Target, a molybdate-transporting ATPase from Cellulosilyticum: MLKMEGIKKNYGKKQVLKGVDLKIEEGECLGIIGPNGSGKSTLLSIMVGALKPTEGERFIQGKIGYVPQDNALMEELTVKDNLEFWAAAHNKHINEILHTAYFKEVLGLEDMLKEKVKHLSGGMKKRVNIGIALIDDPQYIVLDEPCSALDIIYKNEVIDYLLELKQKGKTIIYTSHSGDEIERLCDRVCILKEGTIIKEAKLAELRTENKECSTFDEMVYRLLA

Starting binder, a nanobody (VHH): QVQLQESGGGLVQPGGSLRLSCAASGLTDYRYVVGWFRQAPGKEREFVAMINWRGGSTDYADSVKGRFTISRDNGKNTVYLQMDSLKPEDTAVYYCAAPYKLRYDGRNGVPFLSWGQGTQVTVSS

Modelled complex:
Amino acid sequence: MLKMEGIKKNYGKKQVLKGVDLKIEEGECLGIIGPNGSGKSTLLSIMVGALKPTEGERFIQGKIGYVPQDNALMEELTVKDNLEFWAAAHNKHINEILHTAYFKEVLGLEDMLKEKVKHLSGGMKKRVNIGIALIDDPQYIVLDEPCSALDIIYKNEVIDYLLELKQKGKTIIYTSHSGDEIERLCDRVCILKEGTIIKEAKLAELRTENKECSTFDEMVYRLLA
Amino acid sequence: QVQLQESGGGLVQPGGSLRLSCAASGLTDYRYVVGWFRQAPGKEREFVAMINWRGGSTDYADSVKGRFTISRDNGKNTVYLQMDSLKPEDTAVYYCAAPYKLRYDGRNGVPFLSWGQGTQVTVSS
């Protein structure tokens, strides 16, 4: 279970989050959309336990794997070296993780273990970061704008990879500025504006309510306006 | 939050020895890998040595094998790099690094790779 009730966060007089209620359903992908400054990163930081809320309660039963927007990879070292370093941080040996269903069947990292990270495409680097997030076999995968720096080919690869993880039972929390990423990946969406959730709905319901919009981005723009 | 601080750098003649220390604060459980890296002026940062907690296993770059020894004192949350038979090409800023999770409670959090500020080692002929 992952739930947040009445979450507020203040920095002095600035209220970044003004009372956020959110419950994550098992096996879903929840999209969180909002403009810069809406509180998305603050909300994710509280959700994963990296930042203490000013008020409210966070309830979690299960492990969270976090994929940051910027890669935390040692680019001069190989993929294997990076995986060994992070596996040891979880008191594990790389052999314990490479044979798991997620690493073996989904990640396919075995072919690039000897490659230096600096030689990988942005999409391949992101795949390694997702692998690192999966080391402790989390129930929840939280991704903070994971495709913002990727071209369309690599973005598609990351989204397809995440869809497969969801199909295999992972629960995903995904932030993005891109409506097409949300539309392709998510089952439900929250729109965050000025520290509050102004809309929360299943994707299908949003489409029914906004049939006149030709794109999901247009729909989100109208809701934020 | 985990802070890493290197110390023990300095000026030494070729063939001499230095011992670097990497002290960690903010860790309550020192079960992480600690690595040493170095960067000479105008060059990319390179791996030197690492030591994990489980079993105390170590690994070294080929250029330092037999001359450098990494060790740890878990009671002091400190990792050491003993550098013997130093050569001018060992001149660099030496950094330590450790993975950890930024968190205020529980076992979840945001993974980080913490770096120290660096300590200068100069081997002058």

The site has two adjoining parts. On one side, target Phe85, Trp86, Ala88 and Ala89 form a largely nonpolar helical surface near Met74 and Leu77, facing the nanobody's framework and all three binding loops (CDRs). On the other, CDR3 lies along target Val48 to Tyr66, a stretch with exposed backbone and several charged side chains.

Numbering is sequential along each chain. The structures and binding effects are all predictions, not measurements, and may be mistaken.

## Candidate 1: position 99

Pro99Ile in CDR3 is predicted to improve binding greatly and is carried forward. Proline rests against target Phe85 and Trp86, and isoleucine keeps both while reaching target Ala89. Fuller coverage of this nonpolar patch probably explains the gain, which comes even though binder Tyr104 and Asn108 lose hydrogen bonds to the target backbone.

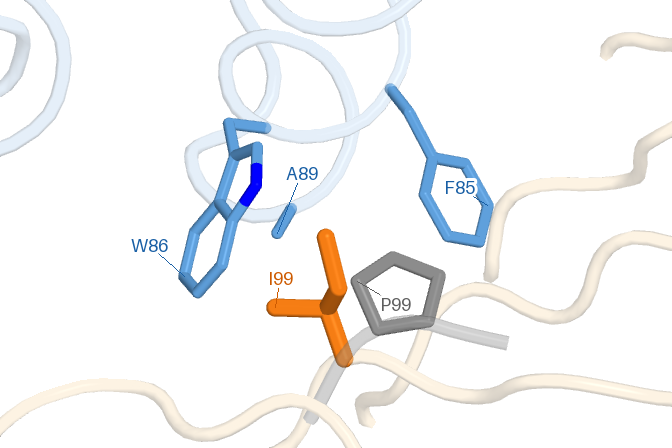
Pro99Ile beside target Phe85, Trp86 and Ala89, with the old side chain gray, the new one orange and target residues blue. Throughout, dashed lines are the polar contacts of just the one model drawn; the description keeps to bonds found in a majority of the models.

## Candidate 2: positions 52, 107 and 109

Asn52Arg + Arg107Ser + Gly109Thr ranks level with the best design so far and is not kept. All three original residues only graze the target. Arg52 now meets target Ala88 and hydrogen-bonds to target His93, Thr109 touches target Gly49, and Ser107 stays marginal. The added contacts bring no net predicted benefit.

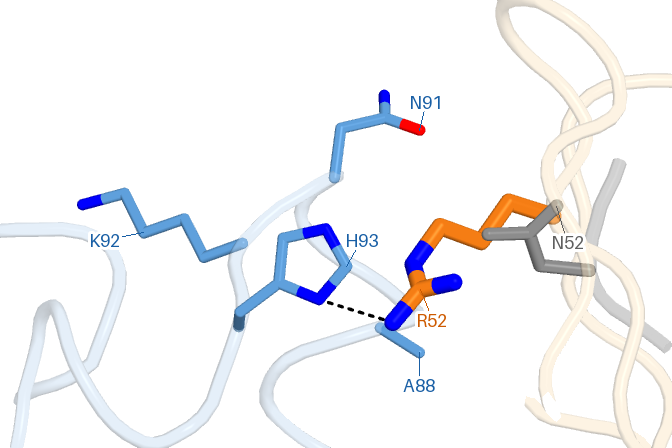
Asn52Arg near target Ala88, Asn91 and His93.

## Candidate 3: position 54

Arg54Ser in CDR2 is computed to be unfavorable, so arginine stays. Its long side chain lies against target Asn91, whereas serine finds no lasting partner. Lost reach may be the cause, although framework Arg45 gains a salt bridge to target Glu76, so the contacts explain the result only partly.

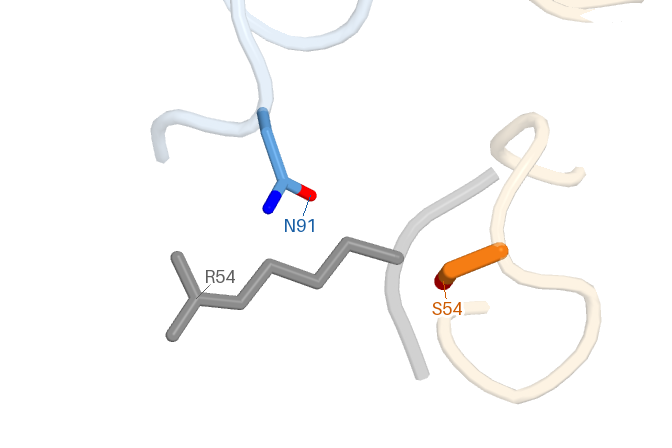
Arg54Ser near target Asn91.

## Candidate 4: position 33

Val33Trp in CDR1 comes out far behind in the prediction and is dropped. Valine fits against target Phe85, Ala88 and Ala89, while tryptophan retains only the phenylalanine. Binder Ile99 also loses target Ala89, and framework contacts with target Met74 and Lys116 disappear. The bulky ring seems to push the binder out of its close fit.

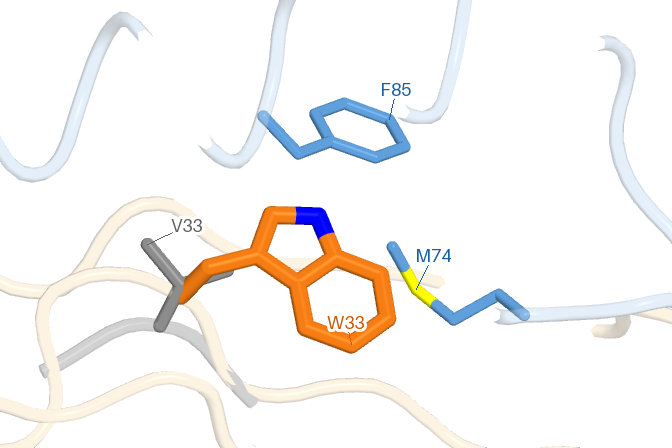
Val33Trp near target Met74 and Phe85, with the old binder overlaid on the new pose.

## Candidate 5: position 110

Val110Ala in CDR3 ranks higher and becomes the best design so far. Valine contacts target Val48, Ile64 and Tyr66. Alanine packs less but forms a backbone hydrogen bond with target Val48. Binder Tyr104 regains its backbone bond to target Gly49 and reaches target Ile46, while binder Arg107 pairs with target Glu57. The smaller side chain probably lets the loop settle closer.

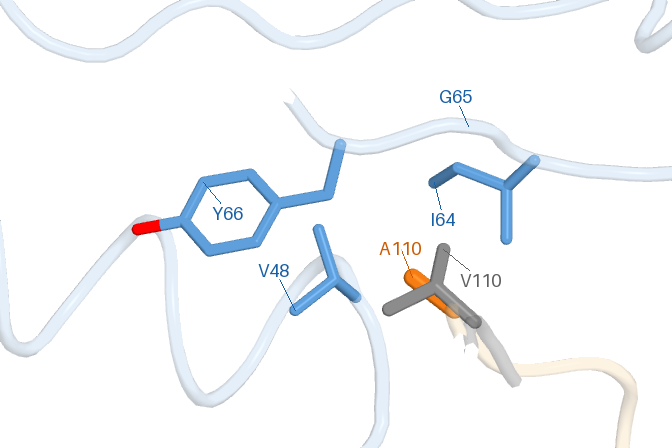
Val110Ala among target Val48, Ile64 and Tyr66.

## Candidate 6: position 108

Asn108Tyr is predicted to impair binding and is set aside. Asparagine touches target Ile60 and has hydrogen bonds with target Arg58 and Gly62, but tyrosine merely brushes that arginine. The links just gained by binder Tyr104 and Arg107 also vanish, suggesting that the ring unsettles this version of CDR3.

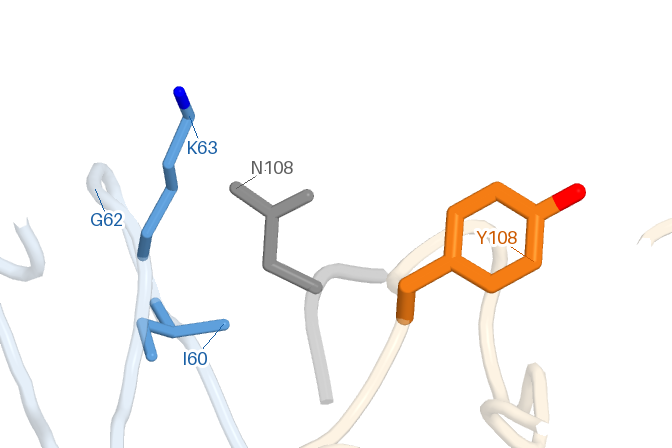
Asn108Tyr near target Ile60, Gly62 and Lys63.

## Candidate 7: positions 32, 101 and 107

Tyr32Lys + Lys101Thr + Arg107Lys is computed to be favorable, and all three are kept. In CDR1, Lys32 reaches target Ala89 and His90, where tyrosine had no stable contact. Thr101 gives up a glancing touch on that histidine. Lys107 packs less than arginine but preserves the salt bridge to target Glu57 and the hydrogen bond to the backbone of target Arg58. The added helix contact may help, but no substitution is isolated.

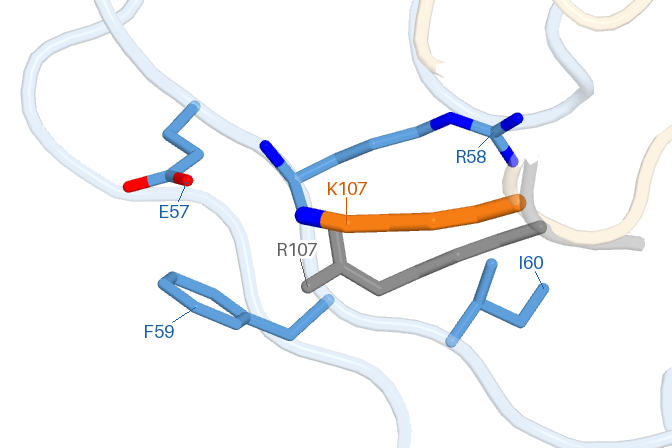
Arg107Lys beside target Glu57, Arg58, Phe59 and Ile60.

## Candidate 8: positions 31, 108 and 111

Arg31Leu + Asn108Tyr + Pro111Leu comes out ahead in the prediction and is the new best design so far. Binder position 31 has no lasting contact either way. Tyr108 now keeps the backbone hydrogen bond to target Arg58 and lies along target Ile60 to Lys63. Leu111 retains proline's contact with target Trp86 and adds target His90.

Since Asn108Tyr alone ranks lower in candidate 6, its fit appears to depend on its surroundings. Removing the rigid proline might let the loop accommodate the ring, though the credit cannot be divided.

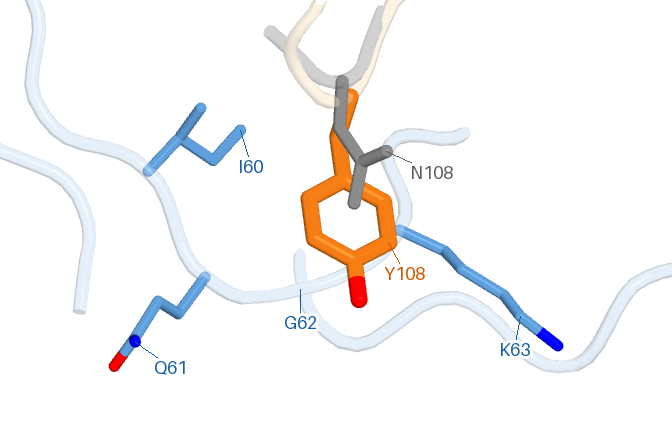
Asn108Tyr along target Ile60, Gln61, Gly62 and Lys63.

## Candidate 9: positions 104, 108 and 111

Tyr104Trp + Tyr108Leu + Leu111Met leaves predicted binding about unchanged and is not adopted. Trp104 covers the same surface as tyrosine and adds hydrogen bonds to the backbone of target Ile46 and Leu51. Leu108 keeps its backbone bond but packs only against target Gly62, and Met111 matches leucine's contacts. Gains and losses may cancel, or each may be small.

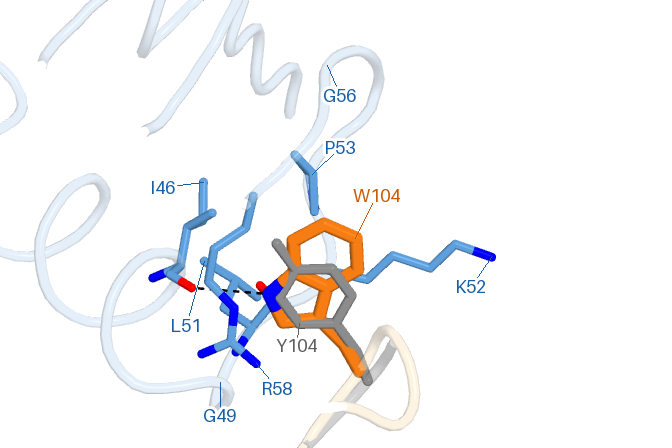
Tyr104Trp among target Ile46, Gly49, Leu51, Lys52, Pro53 and Arg58.

## Candidate 10: positions 102, 104 and 105

Leu102Tyr + Tyr104Glu + Asp105Leu ranks lower and is dropped. Tyr104 has a backbone bond to target Gly49 and spreads across target Ile46, Leu51, Lys52, Pro53 and Arg58. Glutamate offers only a salt bridge to the lysine. Leu105 trades a salt bridge with target Arg58 for wider packing, and Tyr102 shifts from target Ala50 to Gly49. Losing the ring at 104 is a plausible cause, though it is not tested alone.

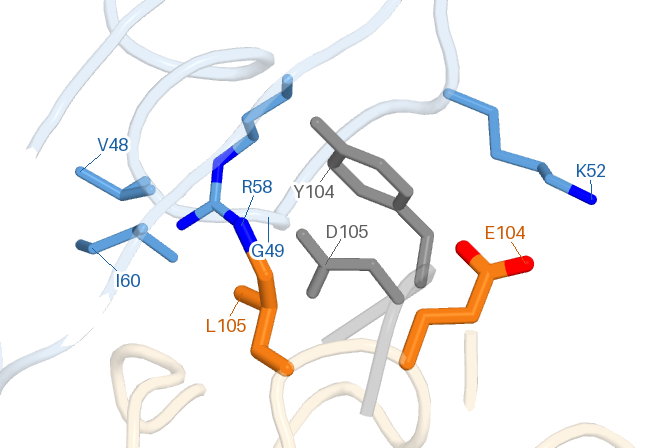
Tyr104Glu + Asp105Leu near target Val48, Gly49, Lys52 and Arg58, with the old binder overlaid on the new pose.

## Candidate 11: methionine at 111

Leu111Met alone is computed to be neutral, and leucine stays. Both side chains rest on target Trp86 and His90, as suits nonpolar residues of similar size.

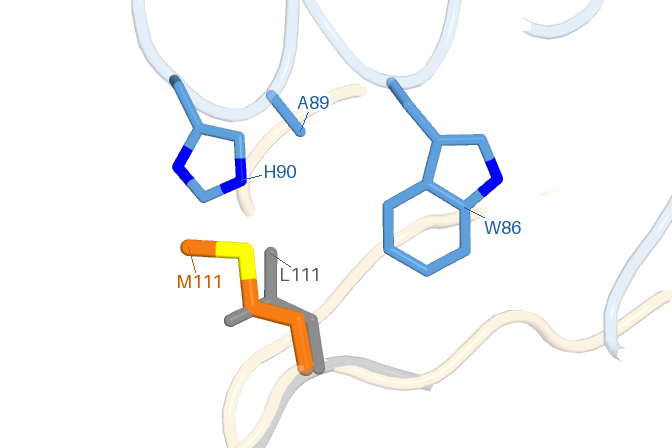
Leu111Met beside target Trp86, Ala89 and His90.

## Candidate 12: aspartate at 111

With Leu111Asp the ranking again hardly moves, so leucine remains. Aspartate still touches target Trp86 and replaces packing against target His90 with a hydrogen bond. That polar partner may offset the cost of placing a charge beside an aromatic surface.

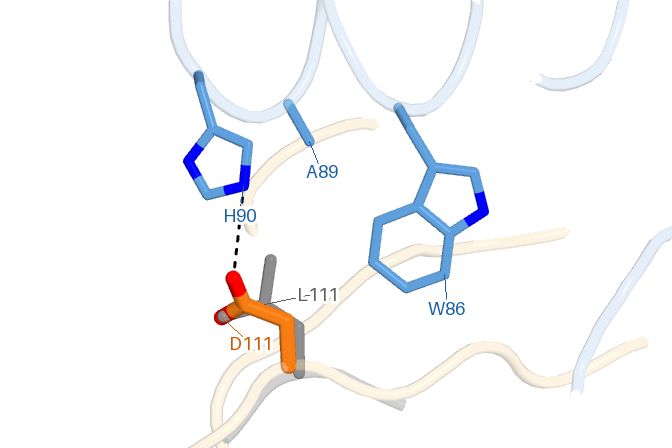
Leu111Asp beside target Trp86, Ala89 and His90.

## Candidate 13: positions 99, 108 and 110

Ile99Pro + Tyr108Asn + Ala110Val, which restores three starting residues, ranks far lower and is discarded. The replaced residues engage the target's Phe85 helix, Ile60 to Lys63 stretch and Val48 backbone, respectively. The variant cannot be placed reliably, so its contacts are unknown. The decline is consistent with the single substitutions at 99 and 110 in candidates 1 and 5.

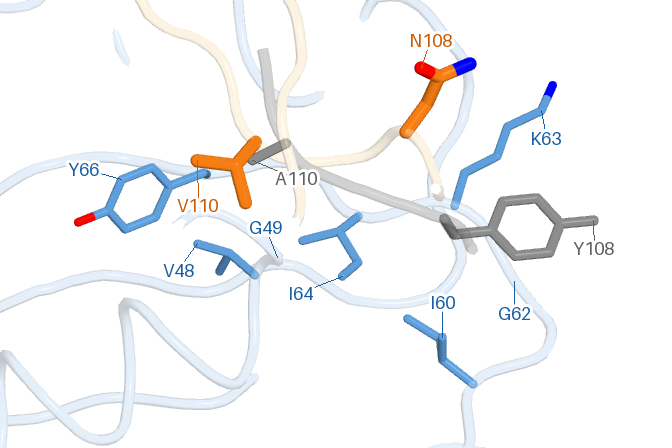
Tyr108Asn + Ala110Val overlaid on the earlier design's pose, near target Val48, Ile60, Lys63 and Tyr66.

## Candidate 14: positions 32, 103 and 107

Lys32Val + Arg103Gly + Lys107Asp is predicted to impair binding severely and is not kept. Val32 still meets target Ala89, but Gly103 loses the backbone bond to target Gly49, and Asp107 loses lysine's hold on target Glu57, Arg58 and Ile60. Repulsion from the glutamate and extra flexibility from glycine could both loosen CDR3.

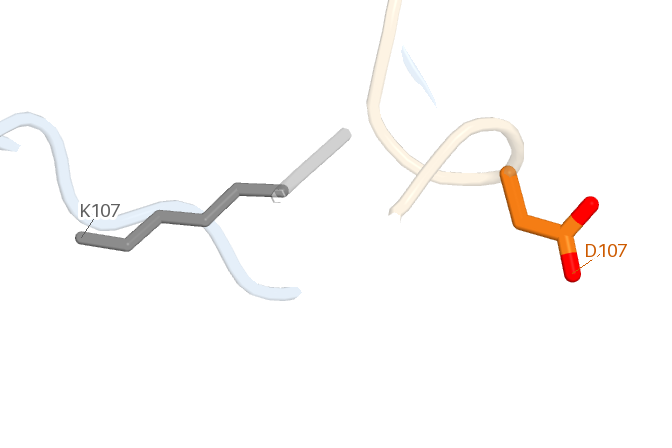
Lys107Asp, with the old binder overlaid on the new pose and no target residue near enough to draw.

## Candidate 15: positions 102, 103 and 108

Leu102Ile + Arg103Ser + Tyr108Phe comes out about even, leaving the best design so far in place. Ile102 keeps target Ala50, and Ser103 exchanges the backbone bond with target Gly49 for a hydrogen bond to target Arg58. Phe108 reproduces tyrosine's contacts, which suggests that the hydroxyl is dispensable.

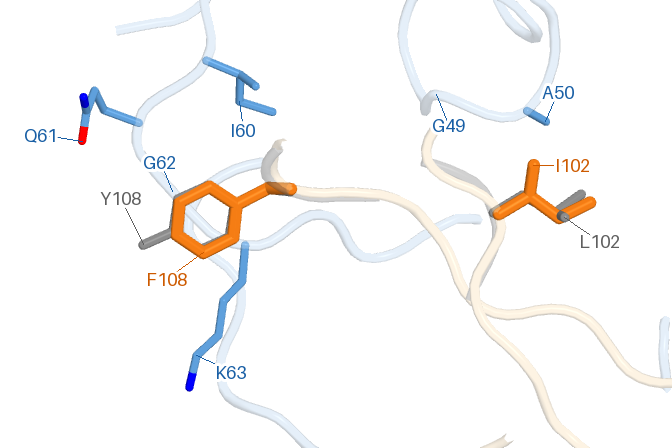
Leu102Ile + Tyr108Phe near target Gly49, Ala50 and Ile60 to Lys63.

## Candidate 16: position 107

Lys107Trp is computed to be unfavorable, and lysine is retained. Tryptophan makes none of lysine's contacts with target Glu57, Arg58 and Ile60. Binder Tyr104 also loses target Ile46 and its backbone bond to target Gly49. The charge pair therefore seems to help hold the neighboring part of CDR3 in place.

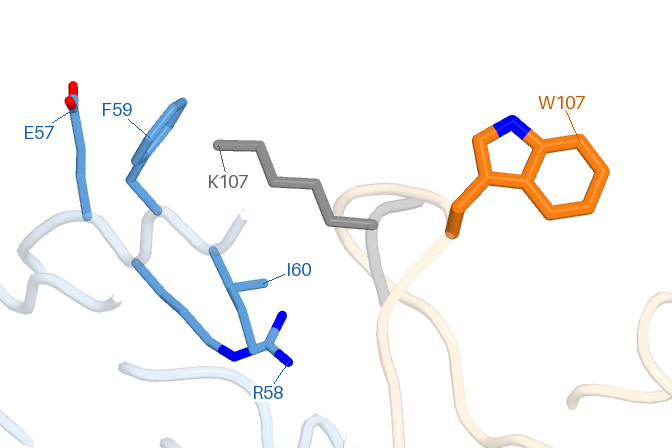
Lys107Trp near target Glu57, Arg58, Phe59 and Ile60.

## Candidate 17: positions 30, 33 and 110

Tyr30Val + Val33Thr + Ala110Pro falls far behind in the prediction and is dropped. Binder position 30 stays off the interface, while Thr33 keeps valine's packing and adds hydrogen bonds to the backbone of target Ala88 and Ala89. Pro110 packs like alanine but has no amide hydrogen, and the backbone bond to target Val48 disappears, as do those from binder Arg103 and Tyr104 to target Gly49. Proline is the likeliest cause, though its effect is not isolated.

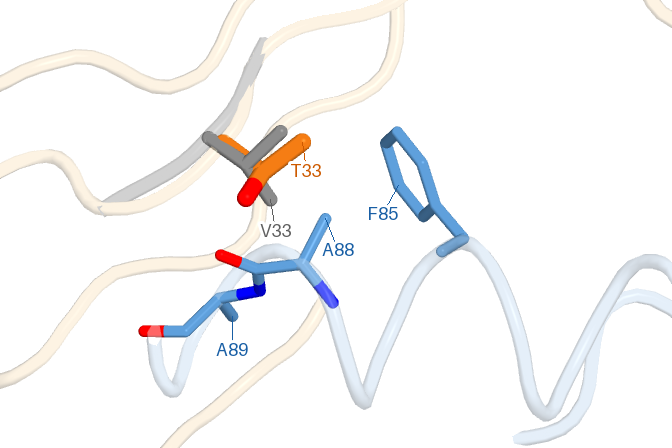
Val33Thr beside target Phe85, Ala88 and Ala89.

## The resulting design

Candidate 8 is the best overall and ranks far higher than the start, with a confidently predicted interface. It carries Arg31Leu + Tyr32Lys + Pro99Ile + Lys101Thr + Arg107Lys + Asn108Tyr + Val110Ala + Pro111Leu.

Final sequence: QVQLQESGGGLVQPGGSLRLSCAASGLTDYLKVVGWFRQAPGKEREFVAMINWRGGSTDYADSVKGRFTISRDNGKNTVYLQMDSLKPEDTAVYYCAAIYTLRYDGKYGALFLSWGQGTQVTVSS

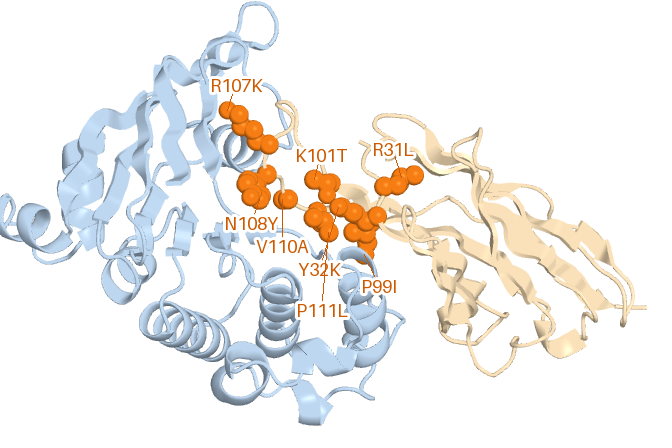
The final complex, with the target pale blue, the binder pale orange and side chains that differ from the start as orange spheres.

## What this target wants

Against the target's Phe85 helix, the predictions favor closely fitting aliphatic side chains: isoleucine over proline at binder position 99, and valine over bulky tryptophan at 33. Nearby, binder position 54 does better with arginine than serine. Framework Phe37 and Trp115 cover target Met74 but remain untested.

Along target Val48 and Gly49, they favor a CDR3 close enough for backbone hydrogen bonds, with small alanine at 110 and probably a large aromatic at 104. A long, positive side chain at 107 suits target Glu57 once Ala110 is present. An aromatic at 108 fits the final loop but not an earlier one, while 111 accepts leucine, methionine or aspartate.

The predictions argue against tryptophan at binder positions 33 and 107. Less certainly, because these come only in combinations, they also disfavor proline at 110 and acidic residues at 104 or 107.